# Designing a nanobody against a Nitrosopumilus output domain-containing protein

The target, a Nitrosopumilus output domain-containing protein from Thermoprotei: MLEVTATDPCKEVLGKHEDVRLGVAKLLNSIAPWLFQVLNFHFKMKLGKDIVTLLINSPKEFYEALTKIYGELGAEMLIEVLDKKLRELKLVESPTQTLTYIIKYGEDREEICKLLLKIAEKT

The starting nanobody, numbered sequentially along its chain: QVQLQESGGGLVQAGGSLRLSCVASGRTEGILSMVWFRQAPGKERKFVAAIGDGRTYYAESVKGRFTISRDNAKNTVHLQMNSLKPEDTAVYYCHSLVPGGFRHYWGKGTQVTVSS

The two are predicted to dock like this:
């Protein structure tokens, strides 16, 4: 039996899943009316997973699903608008690492989960 | 590019029925799906039913009571709502998505009120 020895920020997101969901929904819906509900419906129908679950477990799969809905340019535009809104809220402060890069390459999954926790606290 | 207009809402007693319609006009080629959502006062918007690619989908709360159908000749989607309950009270919105770009379209909504 493996012992849990360190705090996993993505595990913390699971413990606060509803707060994270509400924060993500508020953020997406600020871009377009009901955008969260529309995307969450399509992701659940096509992938069997909601948006928060995809962001925690597979940011690349989240991005790919967006491209199937909006095309690559539309998906990048949506994520760039999200990045801008998050910077206005001071939740993303890196001058060189964009949200598009983080989501597309998935190398910083812990950074995504830390961001989700900040979104939940701020909203 | 696409305009959606809902109709058929109203006031009905519990156990009654209503039939909603959503007419799509404009450049309707390439519409991926036609979806009904609803929003009760103070609540988030929720999926109700969808039709697309020859398949239908239903939220668990309405399965067996609601039926979505499409009249291809009139670019119209219908939602037959039977055995209505007070918890079905909401504004019902029609939505369509055209793939490519950031394009989604909403109707203005139609009120459904179910009294006990």
């Amino acid at each position: 039996m493996l012992e849990v020895t360190a705090t996993d920020p993505c595990k913390e997101v699971l413990g606060k899943h509803e707060d994270v969901r509400l924060g993500v929904a508020k953020l997406l819906n600020s871009i377009a009316p009901w955008l969260f509900q529309v995307l969450n419906f399509h992701f659940k129908m096509k992938l069997g997973k909601d948006i928060v679950t995809l962001l925690i477990n597979s940011p690349k799969e989240f991005y790919e699903a967006l491209t199937k809905i909006y095309g690559e340019l539309g998906a990048e535009m949506l994520i760039e608008v999200l990045d801008k809104k998050l910077r206005e809220l001071k939740l993303v402060e890196s001058p060189t690492q964009t949200l598009t890069y983080i989501i597309k390459y998935g190398e910083d999954r812990e950074e995504i989960c830390k961001l989700l926790l900040k979104i939940a606290e701020k909203t | 590019q696409v305009q959606l207009q809902e109709s058929g809402g109203g006031l009905v007693q519990a156990g009654g029925s209503l039939r909603l319609s959503c007419v799509a006009s404009g450049r309707t080629e390439g519409i991926l799906s036609m979806v009904w959502f609803r929003q009760a006062p103070g609540k988030e918007r929720k999926f109700v039913a969808a039709i697309g690619d020859g398949r239908t989908y239903y939220a668990e709360s309405v399965k067996g009571r609601f039926t979505i159908s499409r009249d291809n000749a009139k670019n119209t989607v219908h939602l037959q709502m039977n055995s209505l309950k007070p918890e079905d009270t909401a504004v019902y919105y029609c939505h369509s998505l055209v793939p490519g770009g950031f394009r989604h379209y909403w109707g203005k909504g139609t009120q459904v009120t179910v009294s006990s």

Every structure and outcome here is computed, and none comes from a binding experiment.

## Candidate 1

What happens when the binder's Pro99, in CDR3, is changed to Arg?

Prediction: The substitution is predicted to stabilize the complex. Pro99 only grazes the target's Ile69, and Arg99 finds no lasting partner, so the contacts do not explain the gain. Arg99 is carried forward into the best design so far.

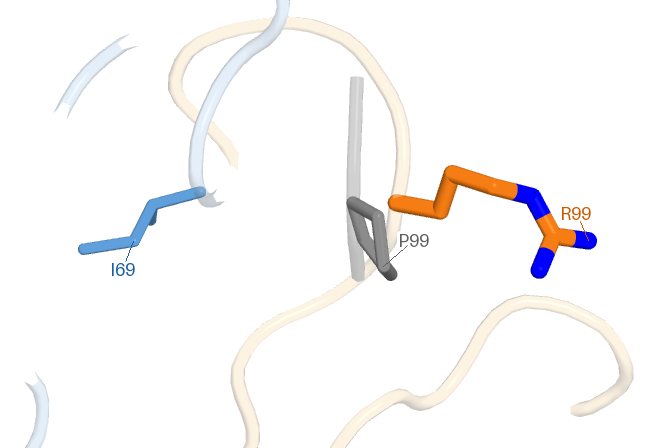
Pro99 to Arg beside target Ile69, with the old side chain gray, the new one orange and the target's residues blue. These views use one predicted model apiece and draw its polar contacts as dashes; only those that persist from model to model count as bonds in the text.

## Candidate 2

How does the binder respond to Phe102 to His in CDR3?

Prediction: It ranks far worse. Phe102 lies against the target's Ala32, Leu35 and Tyr70, whereas with His the binder cannot be placed reliably. A smaller, polar ring probably suits this hydrophobic patch poorly, and Phe stays.

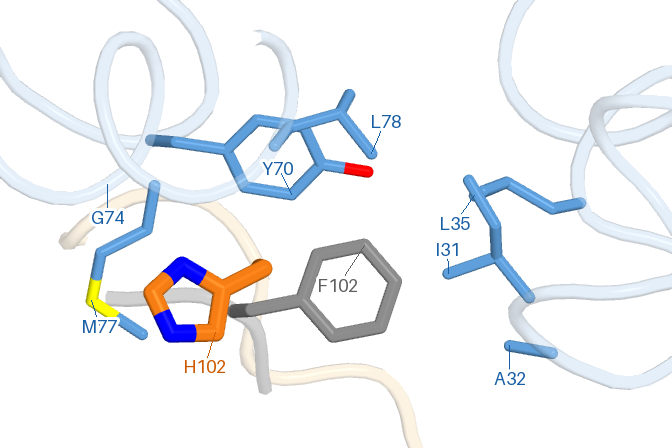
Phe102 to His, overlaid on the earlier pose, with target residues including Ala32, Leu35 and Tyr70.

## Candidate 3

What comes of combining Tyr57 to Leu in CDR2 with His95 to Phe and Phe102 to Trp in CDR3?

Prediction: The predicted effect is negative. In the best design so far, Tyr57 covers the target's Phe41 and Met45, His95 meets Val38, and Phe102 occupies its hydrophobic patch. All the replacements are hydrophobic, yet the pose becomes uncertain, which suggests that shape matters too.

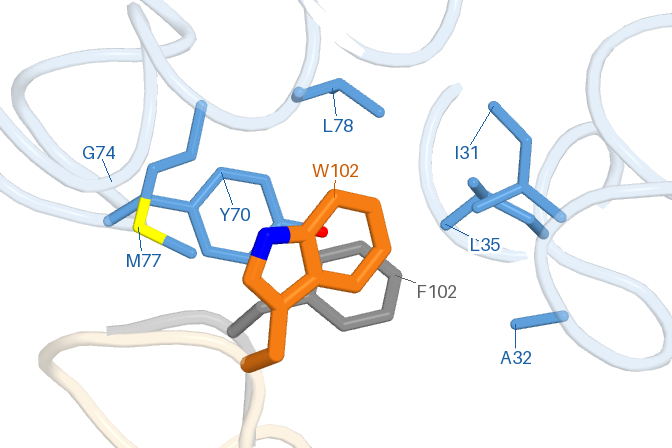
Phe102 to Trp, with target residues including Leu35, Tyr70 and Leu78.

## Candidate 4

Now take Glu29 to Ser in CDR1, with Asp53 to Leu and Tyr57 to Lys in CDR2. What follows?

Prediction: The set is predicted to weaken binding greatly, and no dependable pose emerges. Glu29 has no stable partner, but Asp53 forms a salt bridge with the target's Lys46 that Leu cannot make. Lys57 may also be repelled by the target's nearby Lys44.

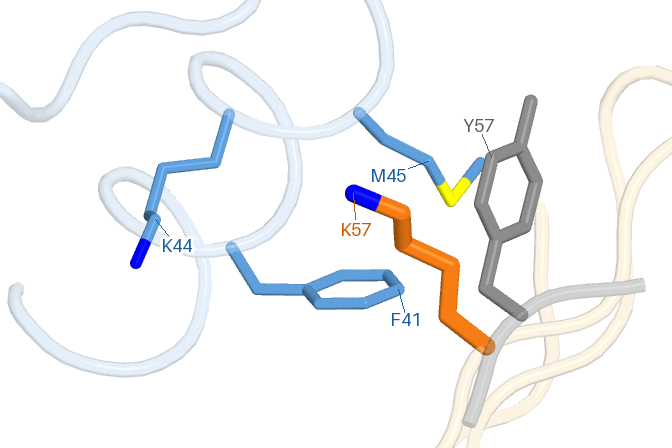
Tyr57 to Lys, with target Phe41, Lys44 and Met45.

## Candidate 5

How does CDR3 fare with Leu97 to Asn, Phe102 to Glu and His104 to Ile?

Prediction: The candidate ranks far worse, and its placement is unresolved. Leu97 rests on the target's His42 and Ile69, while His104 touches Val38 and hydrogen-bonds to Tyr70. The Ile side chain cannot form that bond, and Asn and Glu bring polar groups to largely nonpolar contacts. Any of these could contribute.

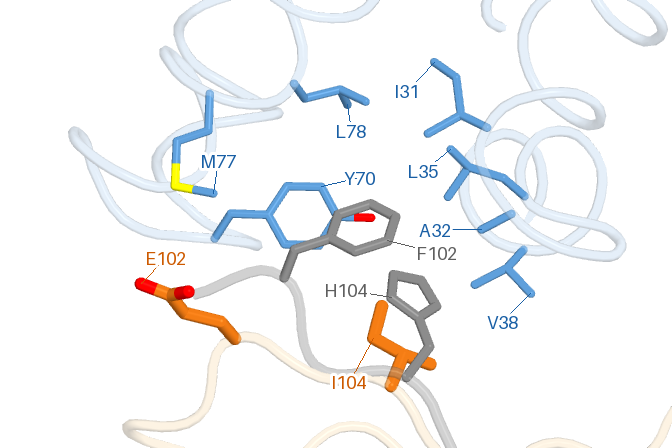
Phe102 to Glu and His104 to Ile, overlaid on the earlier pose, with target residues including Leu35, Val38 and Tyr70.

## Candidate 6

What about Val35 to Ser in CDR1, with Gly100 to Asn and Phe102 to Tyr in CDR3?

Prediction: A large destabilization is predicted, with no clear binding mode. The binder's Val35 and Gly100 only brush the target's Phe41 and Tyr70, respectively. Tyr102 may struggle to bury its hydroxyl where Phe sat, though its share of the loss is unknown.

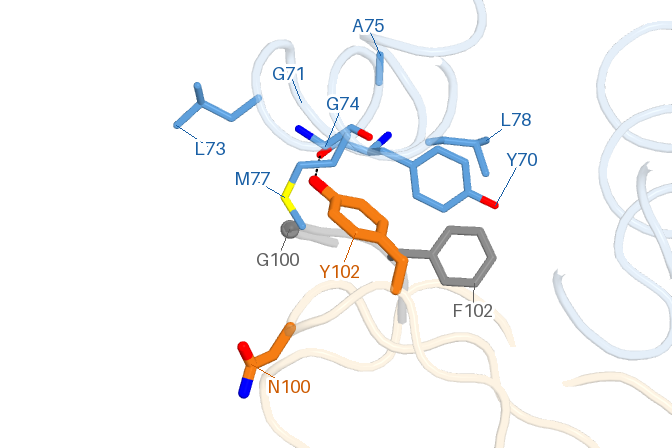
Phe102 to Tyr and Gly100 to Asn, with target residues including Tyr70, Gly74 and Leu78.

## Candidate 7

Where do Tyr57 to Leu, Leu97 to Asn and Gly101 to Tyr, spanning CDR2 and CDR3, leave the design?

Prediction: They leave it ranking far worse, without a trustworthy pose. Gly101 shares a backbone hydrogen bond with the target's Tyr70, which a bulky residue might disturb. The ring on target Phe41 and the nonpolar side chain on Ile69 are replaced too, so the cause is unclear.

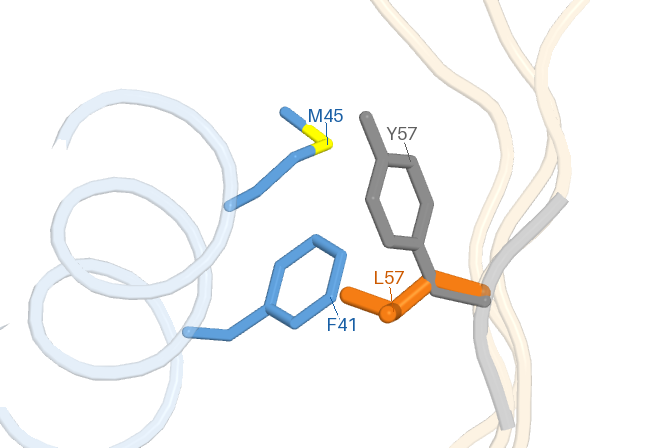
Tyr57 to Leu, overlaid on the earlier pose, with target Phe41 and Met45.

## Candidate 8

What is the effect of Val35 to Trp in CDR1, with Leu97 to Tyr and Gly100 to Ile in CDR3?

Prediction: The predicted effect is strongly negative, and the binder's position is in doubt. All three residues grow, at sites facing the target's Phe41, His42, Ile69 and Tyr70. Crowding is a plausible explanation.

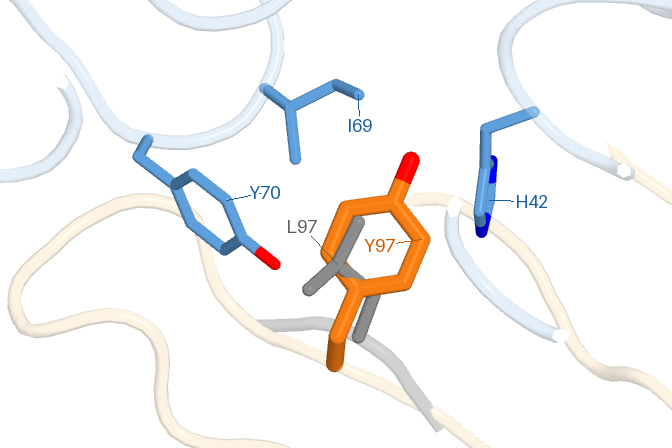
Leu97 to Tyr, overlaid on the earlier pose, with target His42, Ile69 and Tyr70.

## Candidate 9

What does His95 to Phe, in CDR3, do on its own?

Prediction: It is predicted to destabilize the complex severely. His95 sits against the target's Val38, and with Phe no reliable arrangement is found. The smaller size or the polar nitrogens of His may be needed here. Candidate 3 includes this substitution yet loses less, so the effects do not appear simply additive.

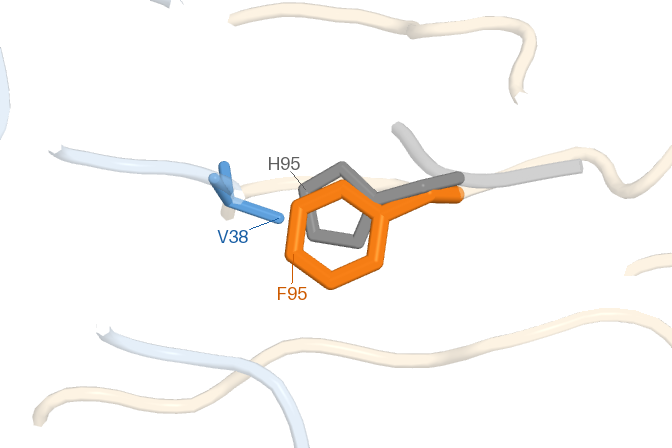
His95 to Phe, with target Val38.

## Candidate 10

Suppose Leu32 goes to Arg in CDR1, with Gly100 to Ala and Phe102 to Lys in CDR3. What then?

Prediction: Binding is predicted to weaken sharply, and the pose is indeterminate. Leu32 and Gly100 make only glancing contact with the target's Ile69 and Tyr70. Putting a charge in place of Phe102 on a hydrophobic surface is a likely cost, although it is not isolated.

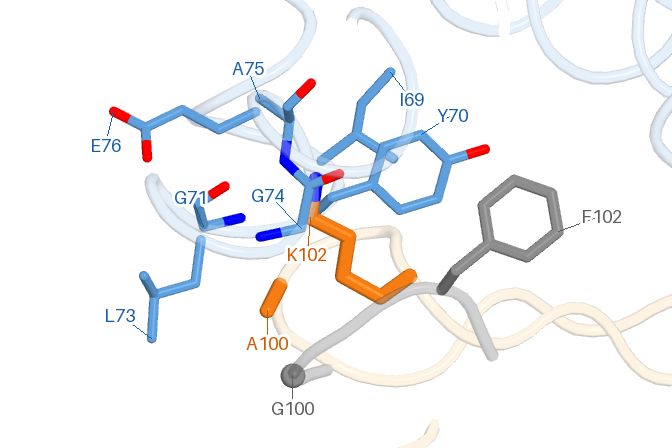
Phe102 to Lys and Gly100 to Ala, overlaid on the earlier pose, with target residues including Ile69, Tyr70 and Leu73.

## Candidate 11

How does Leu97 to Phe alone, in CDR3, compare?

Prediction: It ranks far worse. Leu97 fits against the target's His42 and Ile69, while the Phe variant has no convincing pose. Both residues are hydrophobic, so the site probably selects for the size and shape of Leu.

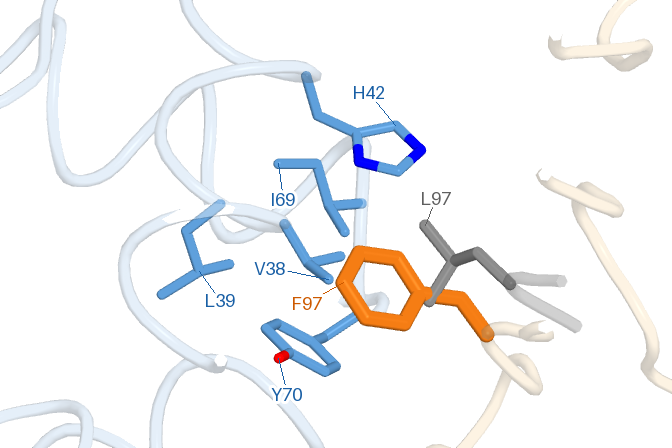
Leu97 to Phe, with target residues including Val38, His42 and Ile69.

## Candidate 12

What results from Tyr57 to Lys in CDR2, with Gly100 to Ser and His104 to Ser in CDR3?

Prediction: The predicted effect is heavily negative, leaving the docking uncertain. Ser is probably too short to reproduce the contacts of His104 with the target's Val38 and Tyr70. Lys57 again trades a ring for a positive charge near target Lys44.

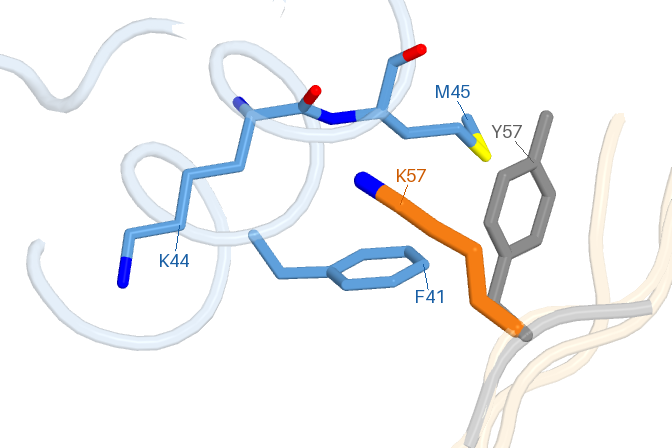
Tyr57 to Lys, overlaid on the earlier pose, with target Phe41, Lys44 and Met45.

## Candidate 13

What if all three loops change, through Leu32 to Pro, Tyr57 to Phe and Gly100 to Ile?

Prediction: The candidate ranks worse, and its pose is unreliable. Phe57 retains a ring that could cover the target's Phe41 and Met45. Pro32 and Ile100 may restrict their loops near target Ile69 and Tyr70, but the effects cannot be separated.

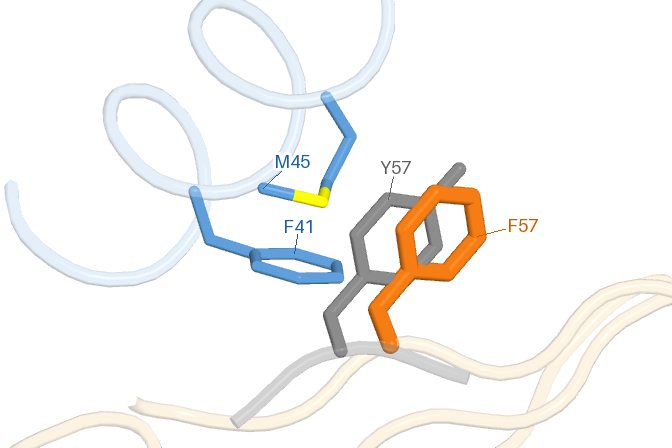
Tyr57 to Phe, with target Phe41 and Met45.

## Candidate 14

How do Ser33 to Asn in CDR1 and Leu97 to Phe and Phe102 to Ala in CDR3 act together?

Prediction: They are predicted to destabilize the complex greatly, and no pose is secure. Ser33 only skims the target's His42. Phe97 is already costly alone, and Ala102 removes the ring that covers target Leu35 and Tyr70.

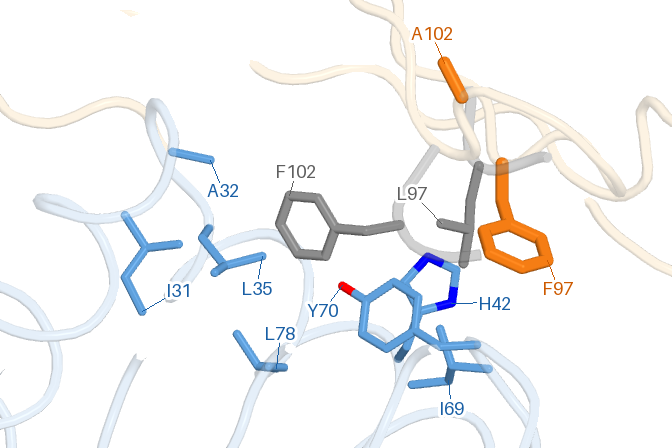
Phe102 to Ala and Leu97 to Phe, overlaid on the earlier pose, with target residues including Leu35, His42 and Tyr70.

## Candidate 15

What should we expect from Tyr57 to Lys in CDR2, with Gly101 to Thr and Phe102 to Tyr in CDR3?

Prediction: This set ranks far worse and cannot be positioned with confidence. Branched Thr might strain the backbone where Gly101 bonds to the target's Tyr70. Lys57 and Tyr102 have each appeared in other losing sets, but never alone.

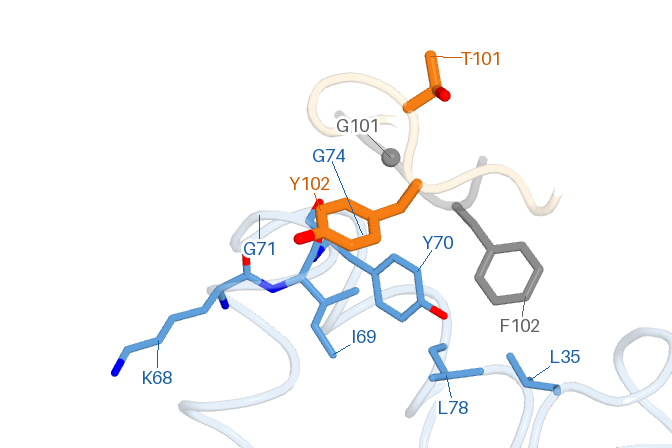
Phe102 to Tyr and Gly101 to Thr, overlaid on the earlier pose, with target residues including Leu35, Tyr70 and Leu78.

## Candidate 16

What happens with Asp53 to Glu and Tyr57 to Glu in CDR2, plus Gly101 to Pro in CDR3?

Prediction: The combination is predicted to strengthen binding. Glu53 keeps the salt bridge to the target's Lys46, and Glu57 adds one to Lys44 while still touching Met45. Pro101 gives up the backbone bond to target Tyr70 and only lightly touches that residue and Gly74.

Elsewhere, the binder's Gly100 gains a backbone hydrogen bond with target Ile69, Arg55 bonds to the backbone of Met45, and Leu32 reaches His42. The binder's Glu44 loses its links to target Arg21 and Gln37. Charge pairing plausibly helps, though no substitution can be credited alone. All three enter the best design so far.

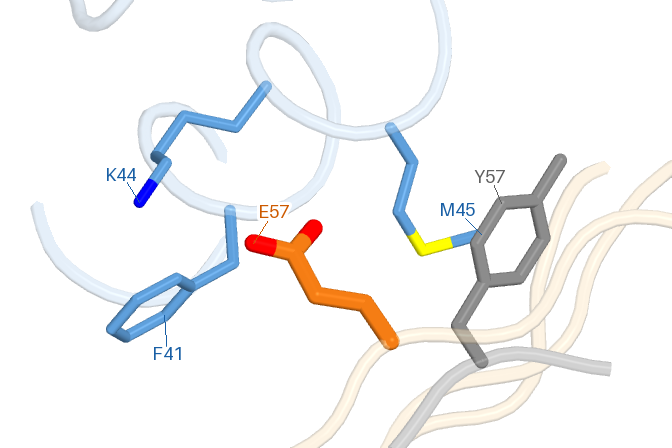
Tyr57 to Glu, with target Phe41, Lys44 and Met45.

## Candidate 17

What follows from Arg55 to Lys in CDR2, with Arg99 to Lys and Pro101 to Arg in CDR3?

Prediction: The predicted effect is strongly positive. Arg101 lies against the target's Leu73, presumably through the nonpolar part of its long side chain. Lys55 rests on target Met45 in place of the hydrogen bond. Lys99 only grazes Lys68 and Ile69, losing a bond that Arg99 had by now formed to the Lys68 backbone.

The binder's His95 and His104 now reach target Trp34, and Phe47 meets Gln37, while Arg45 leaves Trp34 and His104 leaves Val38. Better overall packing may outweigh the lost bonds. All three substitutions are carried forward.

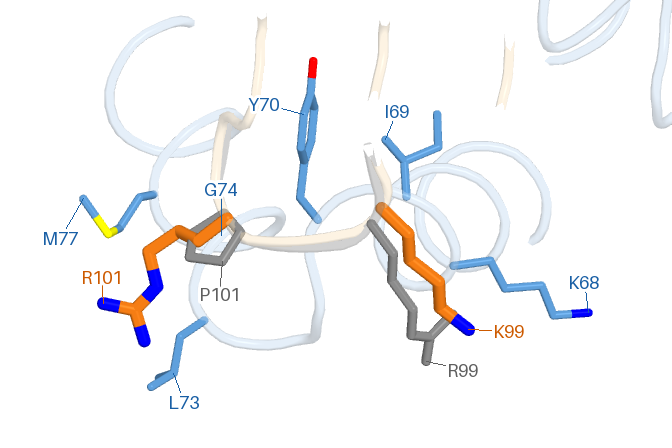
Pro101 to Arg and Arg99 to Lys, with target residues including Lys68, Ile69 and Leu73.

## Candidate 18

How does the design take Glu53 to Gln in CDR2, with Val98 to Ile and Phe102 to Met in CDR3?

Prediction: It ranks far worse, with no well-defined pose. Neutral Gln cannot keep the salt bridge to the target's Lys46, and Met replaces a ring that now sits on Tyr70, Gly74 and Leu78. Either could matter, as could enlarging Val98, which just touches target Ile69.

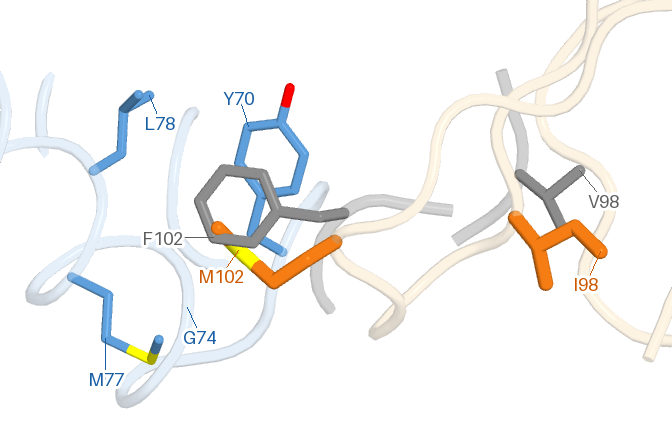
Phe102 to Met and Val98 to Ile, with target Tyr70, Gly74, Met77 and Leu78.

## Candidate 19

What does Leu32 to Ile, in CDR1, do?

Prediction: It is predicted to weaken binding substantially. Ile32 touches the target's His42 and Ile69 just as Leu does, but His95 loses contact with target Trp34, and Arg101 with Leu73. The local contacts do not explain the drop, though branching nearer the backbone may shift the binder.

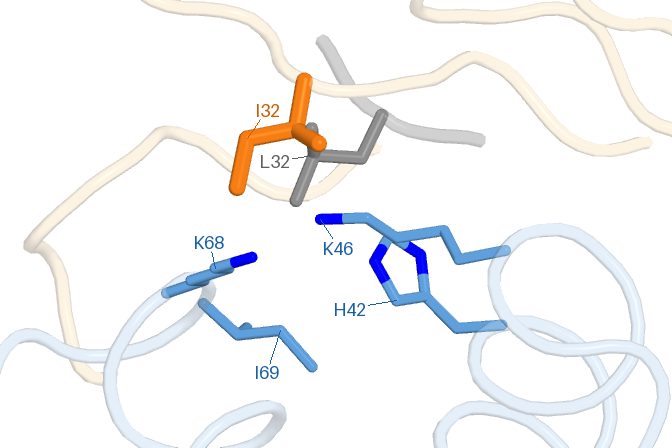
Leu32 to Ile, with target His42, Lys46, Lys68 and Ile69.

## What the target wants from a binder

Candidate 17 is the best design overall, ranking far better than the start with a confidently predicted interface: QVQLQESGGGLVQAGGSLRLSCVASGRTEGILSMVWFRQAPGKERKFVAAIGEGKTEYAESVKGRFTISRDNAKNTVHLQMNSLKPEDTAVYYCHSLVKGRFRHYWGKGTQVTVSS

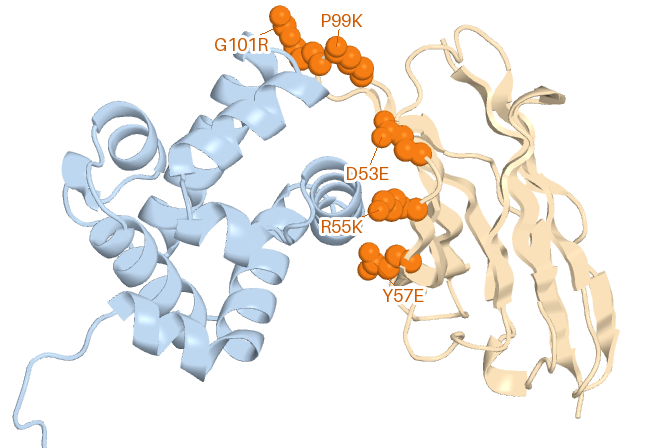
The final complex, with the target pale blue, the binder pale orange and side chains that differ from the start as orange spheres.

The predictions favor a closely fitted CDR3 on this mostly helical site. They prefer Phe102 against the target's Tyr70, Gly74 and Leu78, Leu97 against Val38, His42 and Ile69, and His95 against Trp34 and Val38. Together with Leu32 in CDR1, these are the positions where a single substitution ranks far worse.

With support only from combined substitutions, they also favor His104 for its hydrogen bond to target Tyr70, Gly100 for its backbone bond to Ile69, and a long side chain at 101 to reach Leu73. In CDR2, acidic residues at 53 and 57 pair with target Lys46 and Lys44. The framework's Phe37 and Trp106, never varied, supply aromatic packing on target Trp34.

The predictions argue against a polar ring at 102, Phe at 95 or 97, and Ile at 32. More tentatively, they disfavor losing the charge at 53, placing Lys at 57 and enlarging Gly100. In the nonpolar core of this interface, shape appears to count as much as hydrophobicity.